# Mutations in a minibinder against an AraC effector-binding domain

The target was an AraC effector-binding domain-containing protein from Eubacteriales.

Target sequence: MKAKIVTLEKANMMGIVYRGKNENNEIPAMWEVFNKRFKEIPNPDMRAFYGLCYGFESGGSFSYMAGLAVDQFETIPNGMEVVERPASKYAVFTFKDKMDKIGQFWDEIYRTYLKENDLTAITGMTFEYYDERFEKTGECDIYIPVL

Starting binder sequence: MEDFFEDFEDLDPEEYREQFERIIRRLREMEKDDEDVQEVLDELEKIFDELDPDEYKEFFEFFIGALRMSRQYKGLLATLTMLLLYLKNR

Predicted complex (target, then binder):
């Protein structure tokens, strides 16, 4: 699959963060909570929803945020957090399949697609990007930080 | 993979090593035809072999975290590769 290459400046993301052990269905359940609560976020950029994966932490947890981009975060709703998406160059791959196939698509990015585009993944924040295409055509984008 | 996610509290370093080796052996068998996964597992074992025993708990917790992510969200290769990138650049 051919990558689109974009360079994004840093941005603030506000949302609900999961940091548990992710034993069963916690990330899907968190999205259900977020879908009921995202309207509490003040003045968000509503062009897309983000699923951001970042941080490895002691205790066998990682951070996953369901969130929106915001210009300011002086008001943070109870149980929500703000994280900075770092400035980075990204490889962007479009996913269009049943959501239970997204894991296999992530594997194909690292197995095949990055190599086909002569791209080198770096450590950092990876994310899913859900805009109006997701409801219209079932498409979402996967962002991978690259050199 | 359900047995990979038992709670591993209060283990000594030798027990963490034994659990890591058990899980690696299971992953190698499950993914025996996947050369890319085998290569990532080789790199993880190499990192583990260079650790001091007082580092085993933290490493094991990161390793289990990646496996949990792979079960519910990303694939096994993607999550282990991201773990390798993190470990090599910390």
């Amino acid at each position: 699959m051919k990558a689109k290459i974009v360079t994004l400046e840093k941005a603030n993301m506000m949302g609900i963060v999961y940091r548990g052990k992710n034993e069963n269905n916690e990330i899907p359940a968190m999205w259900e909570v977020f879908n009921k609560r995202f309207k509490e976020i003040p003045n968000p950029d509503m062009r897309a929803f983000y699923g951001l994966c970042y941080g490895f932490e002691s205790g066998g947890s990682f951070s996953y945020m369901a969130g929106l981009a915001v210009d300011q975060f002086e008001t943070i709703p109870n149980g929500m957090e703000v994280v900075e998406r770092p400035a980075s160059k990204y490889a962007v791959f479009t996913f269009k399949d049943k959501m239970d196939k997204i894991g296999q698509f992530w594997d194909e990015i690292y197995r095949t697609y990055l190599k086909e585009n002569d791209l080198t993944a770096i450590t950092g924040m990876t994310f899913e990007y859900y805009d109006e295409r997701f409801e219209k055509t079932g498409e979402c984008d996967i962002y991978i930080p690259v050199l | 993979m359900e047995d990979f996610f038992e709670d591993f509290e209060d283990l000594d370093p030798e027990e963490y090593r034994e659990q890591f080796e058990r899980i690696i052996r299971r992953l190698r068998e499950m993914e025996k035809d996947d050369e890319d996964v085998q290569e990532v597992l080789d790199e993880l074992e190499k990192i583990f072999d260079e650790l001091d025993p007082d580092e085993y708990k933290e490493f094991f917790e990161f390793f289990i975290g990646a496996l949990r992510m792979s079960r519910q969200y990303k694939g096994l290769l993607a999550t282990l590769t991201m773990l390798l990138l993190y470990l090599k650049n910390r």

All structures and binding effects described here were computed by a prediction model, not measured in a laboratory.

(1) When introduced into helix 3 of the starting binder, the initial template, Phe62Leu had no clear effect on predicted binding. The smaller leucine lost contact with target Glu57 but still lay against target Phe56, suggesting that an aromatic ring was dispensable. The template was kept.

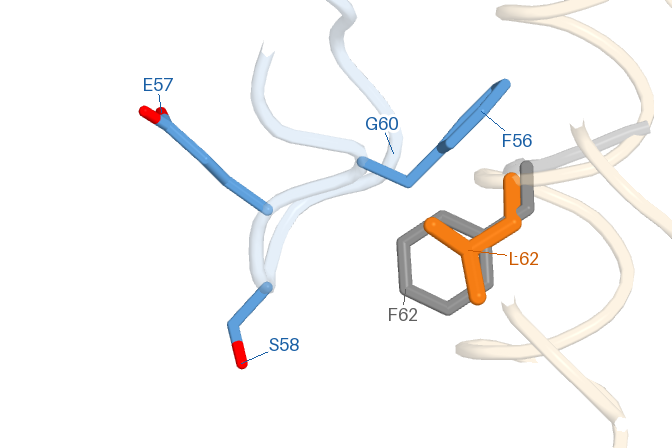
Phe62Leu near target Phe56 and Glu57, with the old side chain gray, the new one orange and target residues blue. The close-ups each come from a single predicted structure, whose polar contacts are dashed; the text goes by what most predictions agree on, which may be fewer bonds.

(2) Taken alone, Leu76His in helix 4 was predicted to bind about as tightly as the template, and was not adopted. Both side chains only grazed target Asp107, which may explain why added polarity mattered little.

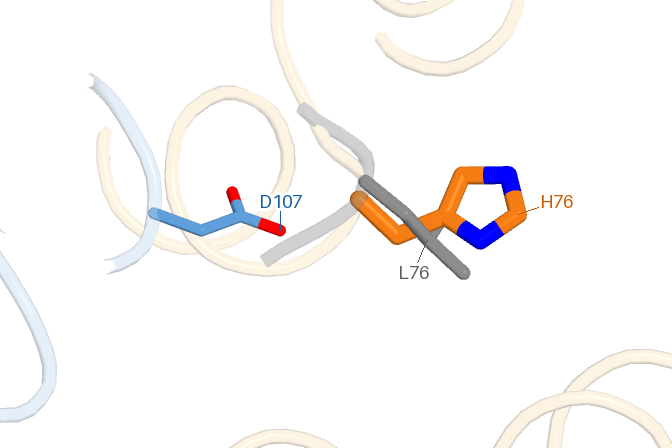
Leu76His beside target Asp107.

(3) The predicted effect of Lys74Asp, in the loop between helices 3 and 4, was negative, and the template stayed. Lysine had rested against target Trp106 and hydrogen-bonded to target Thr126. Aspartate did neither and sat loosely near target Gly103, Gln104 and Asp107, where the two acids may have repelled each other.

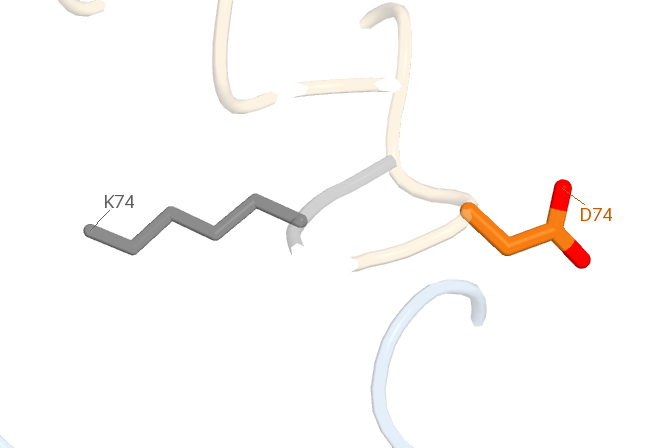
Lys74Asp, with the old binder laid onto the new pose and no target residue close enough to draw.

(4) The helix 3 variant Glu58Met/Glu61Met/Gly65Asp/Arg68Met probably bound less strongly, according to the model, and was discarded. Binder Asp65 gained a hydrogen bond to the backbone of target Phe62, but position 61 lost its bond to target Gly59 and position 68 drew away from target Lys21. Met58 made no steady contact. Removing the like-charge pairing of binder Arg68 with target Lys21 apparently brought too little to compensate.

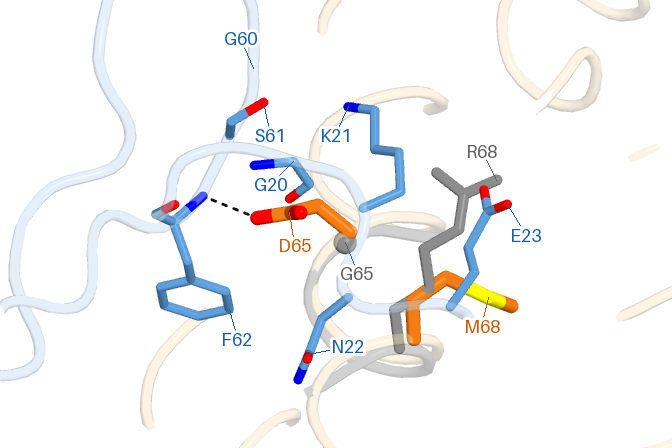
Arg68Met and Gly65Asp near target Lys21, Asn22 and Phe62.

(5) Against the template, Asp36Gly/Lys74Arg/Leu77Asn/Asn89Leu lost heavily on predicted affinity and was rejected. The model could not place it reliably. In the template, Asp36 in helix 2 formed salt bridges with target Arg111 and Lys115, while Leu77 in helix 4 lay against target Asp107 and Arg111. Removing that charge and nonpolar bulk may have contributed.

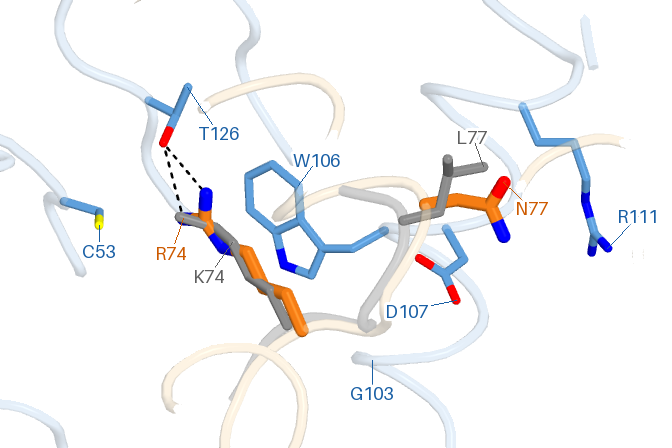
Lys74Arg and Leu77Asn near target Trp106, Asp107 and Arg111.

(6) The Phe62Asn/Gly65Tyr/Arg68Gln/Tyr86Phe variant was expected to lose much of its affinity and was set aside. Its position on the target was uncertain. Asparagine replaced a nonpolar partner of target Phe56, and tyrosine added bulk where glycine had skirted target Gly60 and Phe62. Either could have disturbed the seating of helix 3.

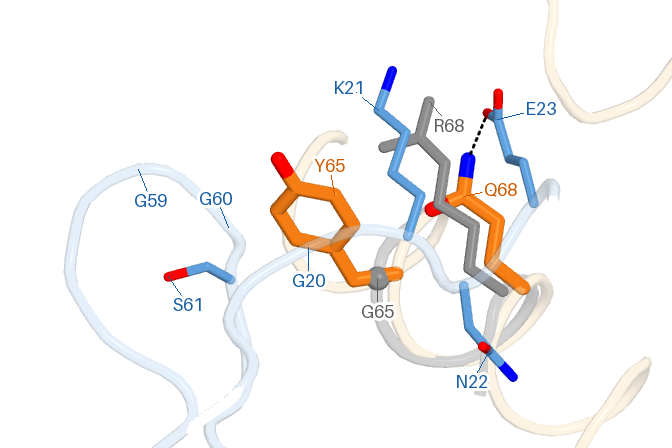
Arg68Gln and Gly65Tyr near target Lys21, Gly60 and Ser61.

(7) When introduced together, Gln72His, Gly75Val and Thr81Leu severely impaired predicted binding and were dropped. No dependable complex emerged. In the template, Gln72 hydrogen-bonded to the backbone of target Asn25, Thr81 contacted target Tyr110, and loop residue Gly75 made a backbone hydrogen bond with target Gly103. A branched valine may have crowded that close approach.

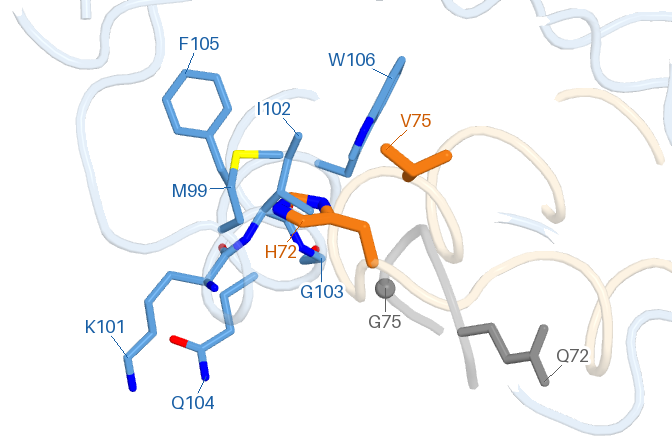
Gln72His and Gly75Val near target Gly103 and Trp106, with the variant laid onto the template's pose.

(8) On its own, Arg71Tyr in helix 3 was modelled as binding about as tightly as the template, which was retained. Neither residue made steady contact with the target, consistent with a position tolerant of very different chemistry.

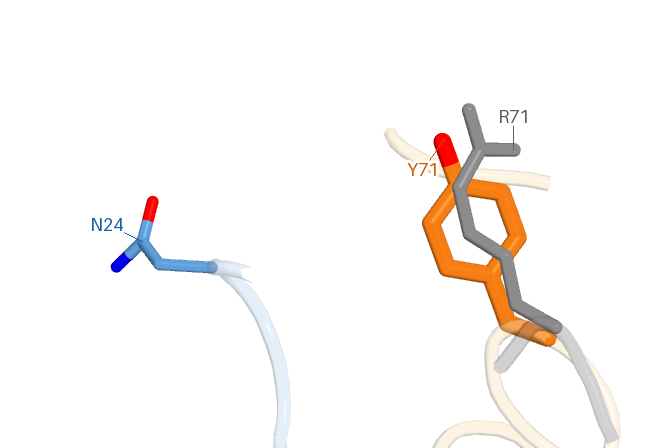
Arg71Tyr near target Asn24.

(9) The computed effect of Asp7Gly/Gln72Val/Tyr73His/Leu85Ala was strongly negative, and the variant was abandoned without a reliable binding geometry. Binder Asp7 had made no steady target contact, whereas Tyr73 had touched target Ile27, Tyr64 and Glu128. Leu85 in helix 4 had covered target Ala121, Ile122 and Thr123, a patch alanine was perhaps too short to fill.

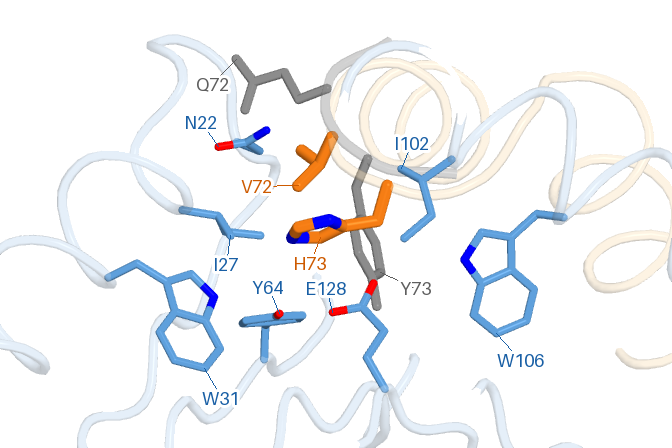
Tyr73His and Gln72Val near target Ile27, Tyr64 and Glu128.

(10) The Tyr73Thr/Met82Gln/Leu85Ile variant probably bound more strongly, by the model's estimate, and became the template. Binder Thr73 gave up a hydrogen bond to target Glu128 but still met target Ile27 and Tyr64, and Ile85 preserved nonpolar contact with target Ala121 and Ile122. Where Met82 in helix 4 had only brushed the target, glutamine lay against target Tyr110 and hydrogen-bonded to it. An amide suits a tyrosine hydroxyl, although its contribution was not isolated.

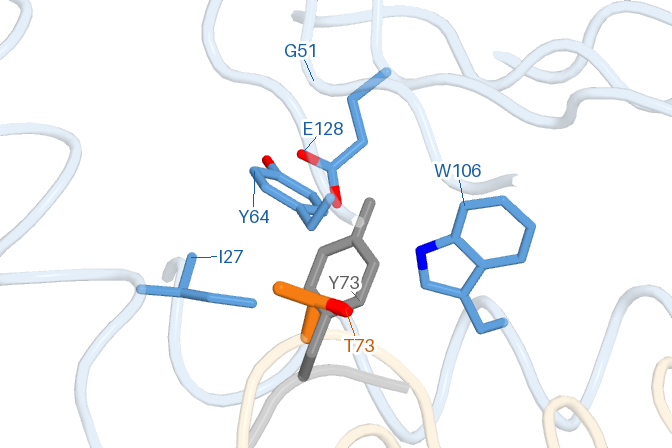
Tyr73Thr near target Ile27, Tyr64 and Glu128.

(11) Against the new template, Glu61Tyr/Phe62Trp/Leu77Glu/Ile85Glu lost by a wide margin on predicted affinity and was rejected. The model found no convincing placement. Glutamates replaced two nonpolar contacts, one beside the acidic target Asp107 and one on target Ala121 and Ile122. Charge repulsion and the cost of burying an acid were plausible causes, as was extra bulk near target Gly60.

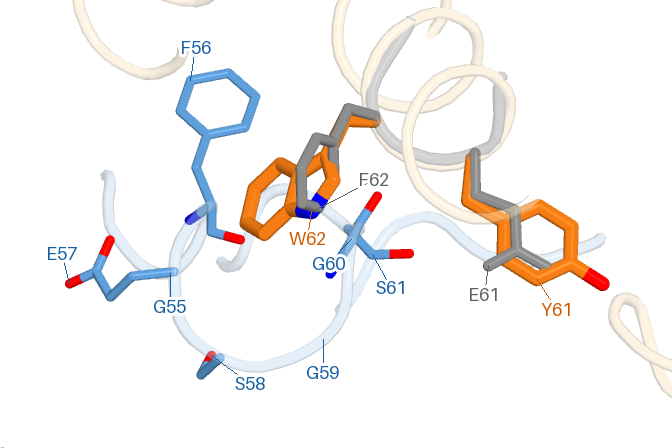
Phe62Trp and Glu61Tyr near target Phe56 and Gly60, with the variant laid onto the template's pose.

(12) The helix 4 variant Leu76Lys/Thr81Leu/Gln82Val/Tyr86Trp was expected to lose affinity sharply and was not kept. Its docking was unresolved. Valine could not reproduce glutamine's hydrogen bond to target Tyr110, and larger side chains at 81 and 86 may have fitted poorly against target Tyr110 and Phe56, respectively.

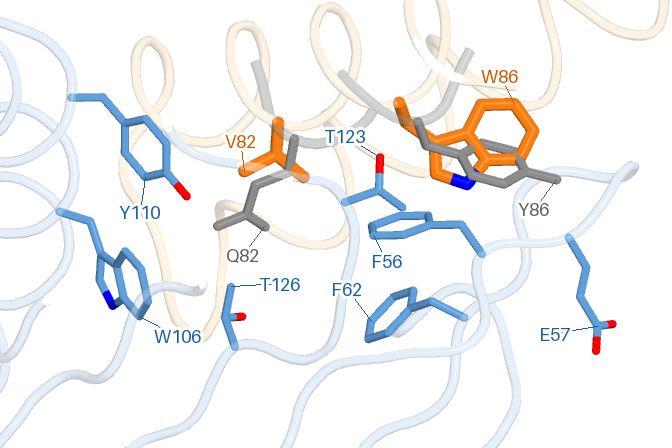
Gln82Val and Tyr86Trp near target Phe56 and Tyr110.

(13) When introduced into helix 3, Gly65Phe, Arg68His and Thr73Ala greatly impaired predicted binding, leaving the template unchanged. Binder Ala73 lost threonine's contacts with target Ile27 and Tyr64. However, Phe65 gained contacts with target Phe56 and Gly60 through Phe62, and His68 exchanged a hydrogen bond to the backbone of target Gly20 for one to Lys21. The contacts did not explain so large a decline.

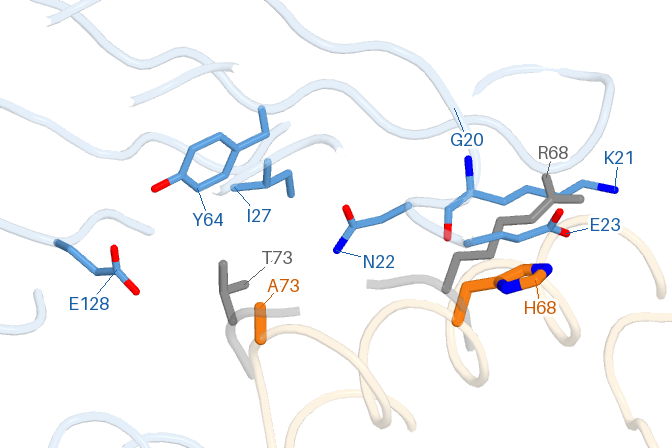
Arg68His and Thr73Ala near target Lys21, Ile27 and Tyr64.

(14) Taken together, Arg68Met, Met69Phe, Lys74Leu and Leu76Phe were predicted to bind far less tightly than the template and were discarded. The nonpolar replacements at 68 and 74 lost hydrogen bonds to target Gly20 and Thr126, though Phe76 gained a backbone bond to target Asp107. In helix 3, Phe69 retained target Phe62 and Tyr64 but lost Tyr18 and Ile27, suggesting that flexible methionine fitted this hydrophobic patch better than a rigid ring.

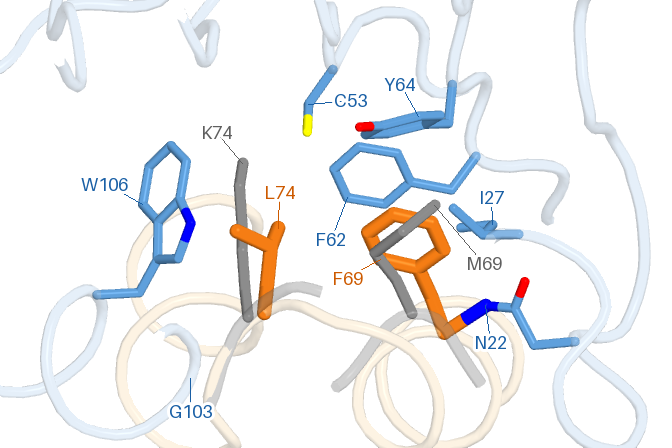
Met69Phe and Lys74Leu near target Ile27, Tyr64 and Trp106.

(15) The predicted effect of Gly75Ala was positive, and this variant became the template. Glycine's backbone hydrogen bond to target Gly103 gave way to close contact with both Gly103 and target Trp106, while binder Lys74 withdrew from that tryptophan. A methyl group probably filled a small space against the ring, where the earlier valine may have been too large.

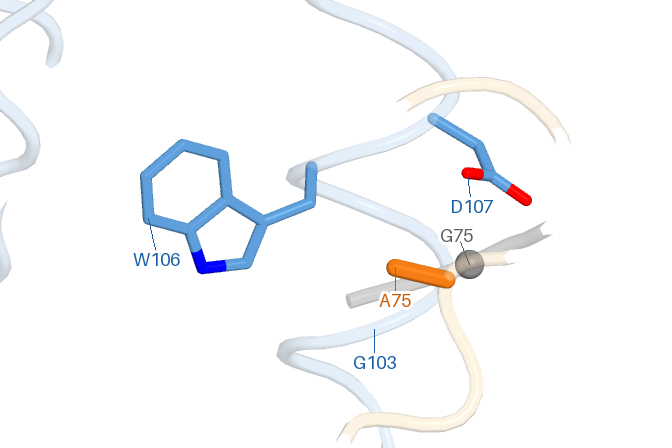
Gly75Ala near target Gly103, Trp106 and Asp107.

(16) The Phe62Leu/Gln72Ala/Lys74Gly/Asn89Ser variant probably bound more strongly, according to the prediction, and was adopted. Binder Leu62 kept its contact with target Phe56. Ala72 lost a hydrogen bond to the backbone of target Ile27 but still lay against it and target Tyr18. Lys74 had become peripheral, so its removal presumably cost little, and Ser89 in helix 4 settled against target Thr123. Smaller side chains may have allowed a closer fit, but none could be credited individually.

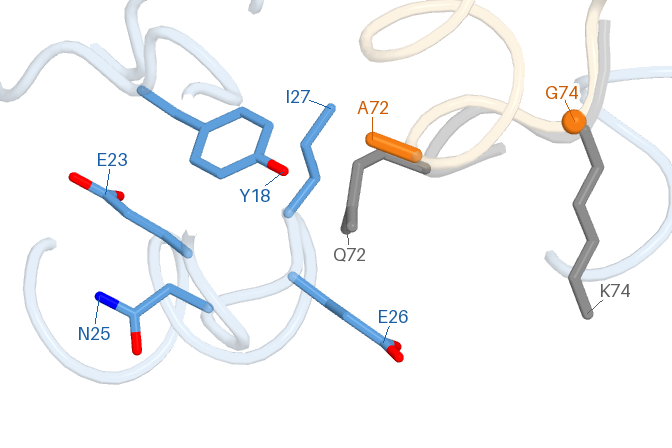
Gln72Ala and Lys74Gly near target Tyr18, Glu26 and Ile27.

This last variant was the best overall, with a confidently modelled interface and far better predicted binding than the starting binder. It carried Phe62Leu, Gln72Ala, Tyr73Thr, Lys74Gly, Gly75Ala, Met82Gln, Leu85Ile and Asn89Ser.

Final binder sequence: MEDFFEDFEDLDPEEYREQFERIIRRLREMEKDDEDVQEVLDELEKIFDELDPDEYKEFFELFIGALRMSRATGALLATLTQLLIYLKSR

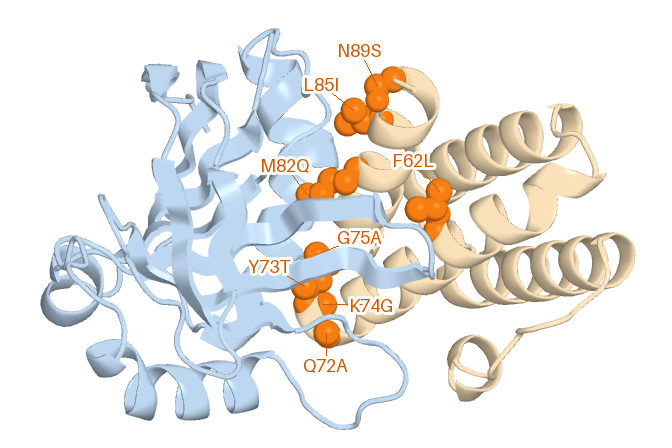
The whole final complex, with the target pale blue, the binder pale orange and side chains that differ from the start as orange spheres.

The predictions favored an interface carried by binder helices 3 and 4 and their connecting loop. Helix 3 supplied nonpolar side chains: leucine or phenylalanine at 62 for target Phe56, Met69 for target Tyr18, Phe62 and Tyr64, and a small Ala72 for target Tyr18 and Ile27. In the loop, alanine at 75 against target Trp106 was the only isolated gain.

In helix 4, the favored arrangement had backbone hydrogen bonds from positions 76 to 78 to target Asp107, with Ala78, Thr81 and a hydrogen-bonding Gln82 around target Tyr110. Binder Leu83 and Tyr86 met target Phe56, while Ile85 and Ser89 covered target Ala121 through Thr123. Binder Asp34 and Asp36 supplied negative charge for target Arg111.

The predictions disfavored aspartate at binder position 74. On weaker evidence, drawn only from combined mutations, they also argued against replacing Gly65 or Arg68, branching at 75, polar residues at 77, leucine at 81, and alanine or glutamate at 85.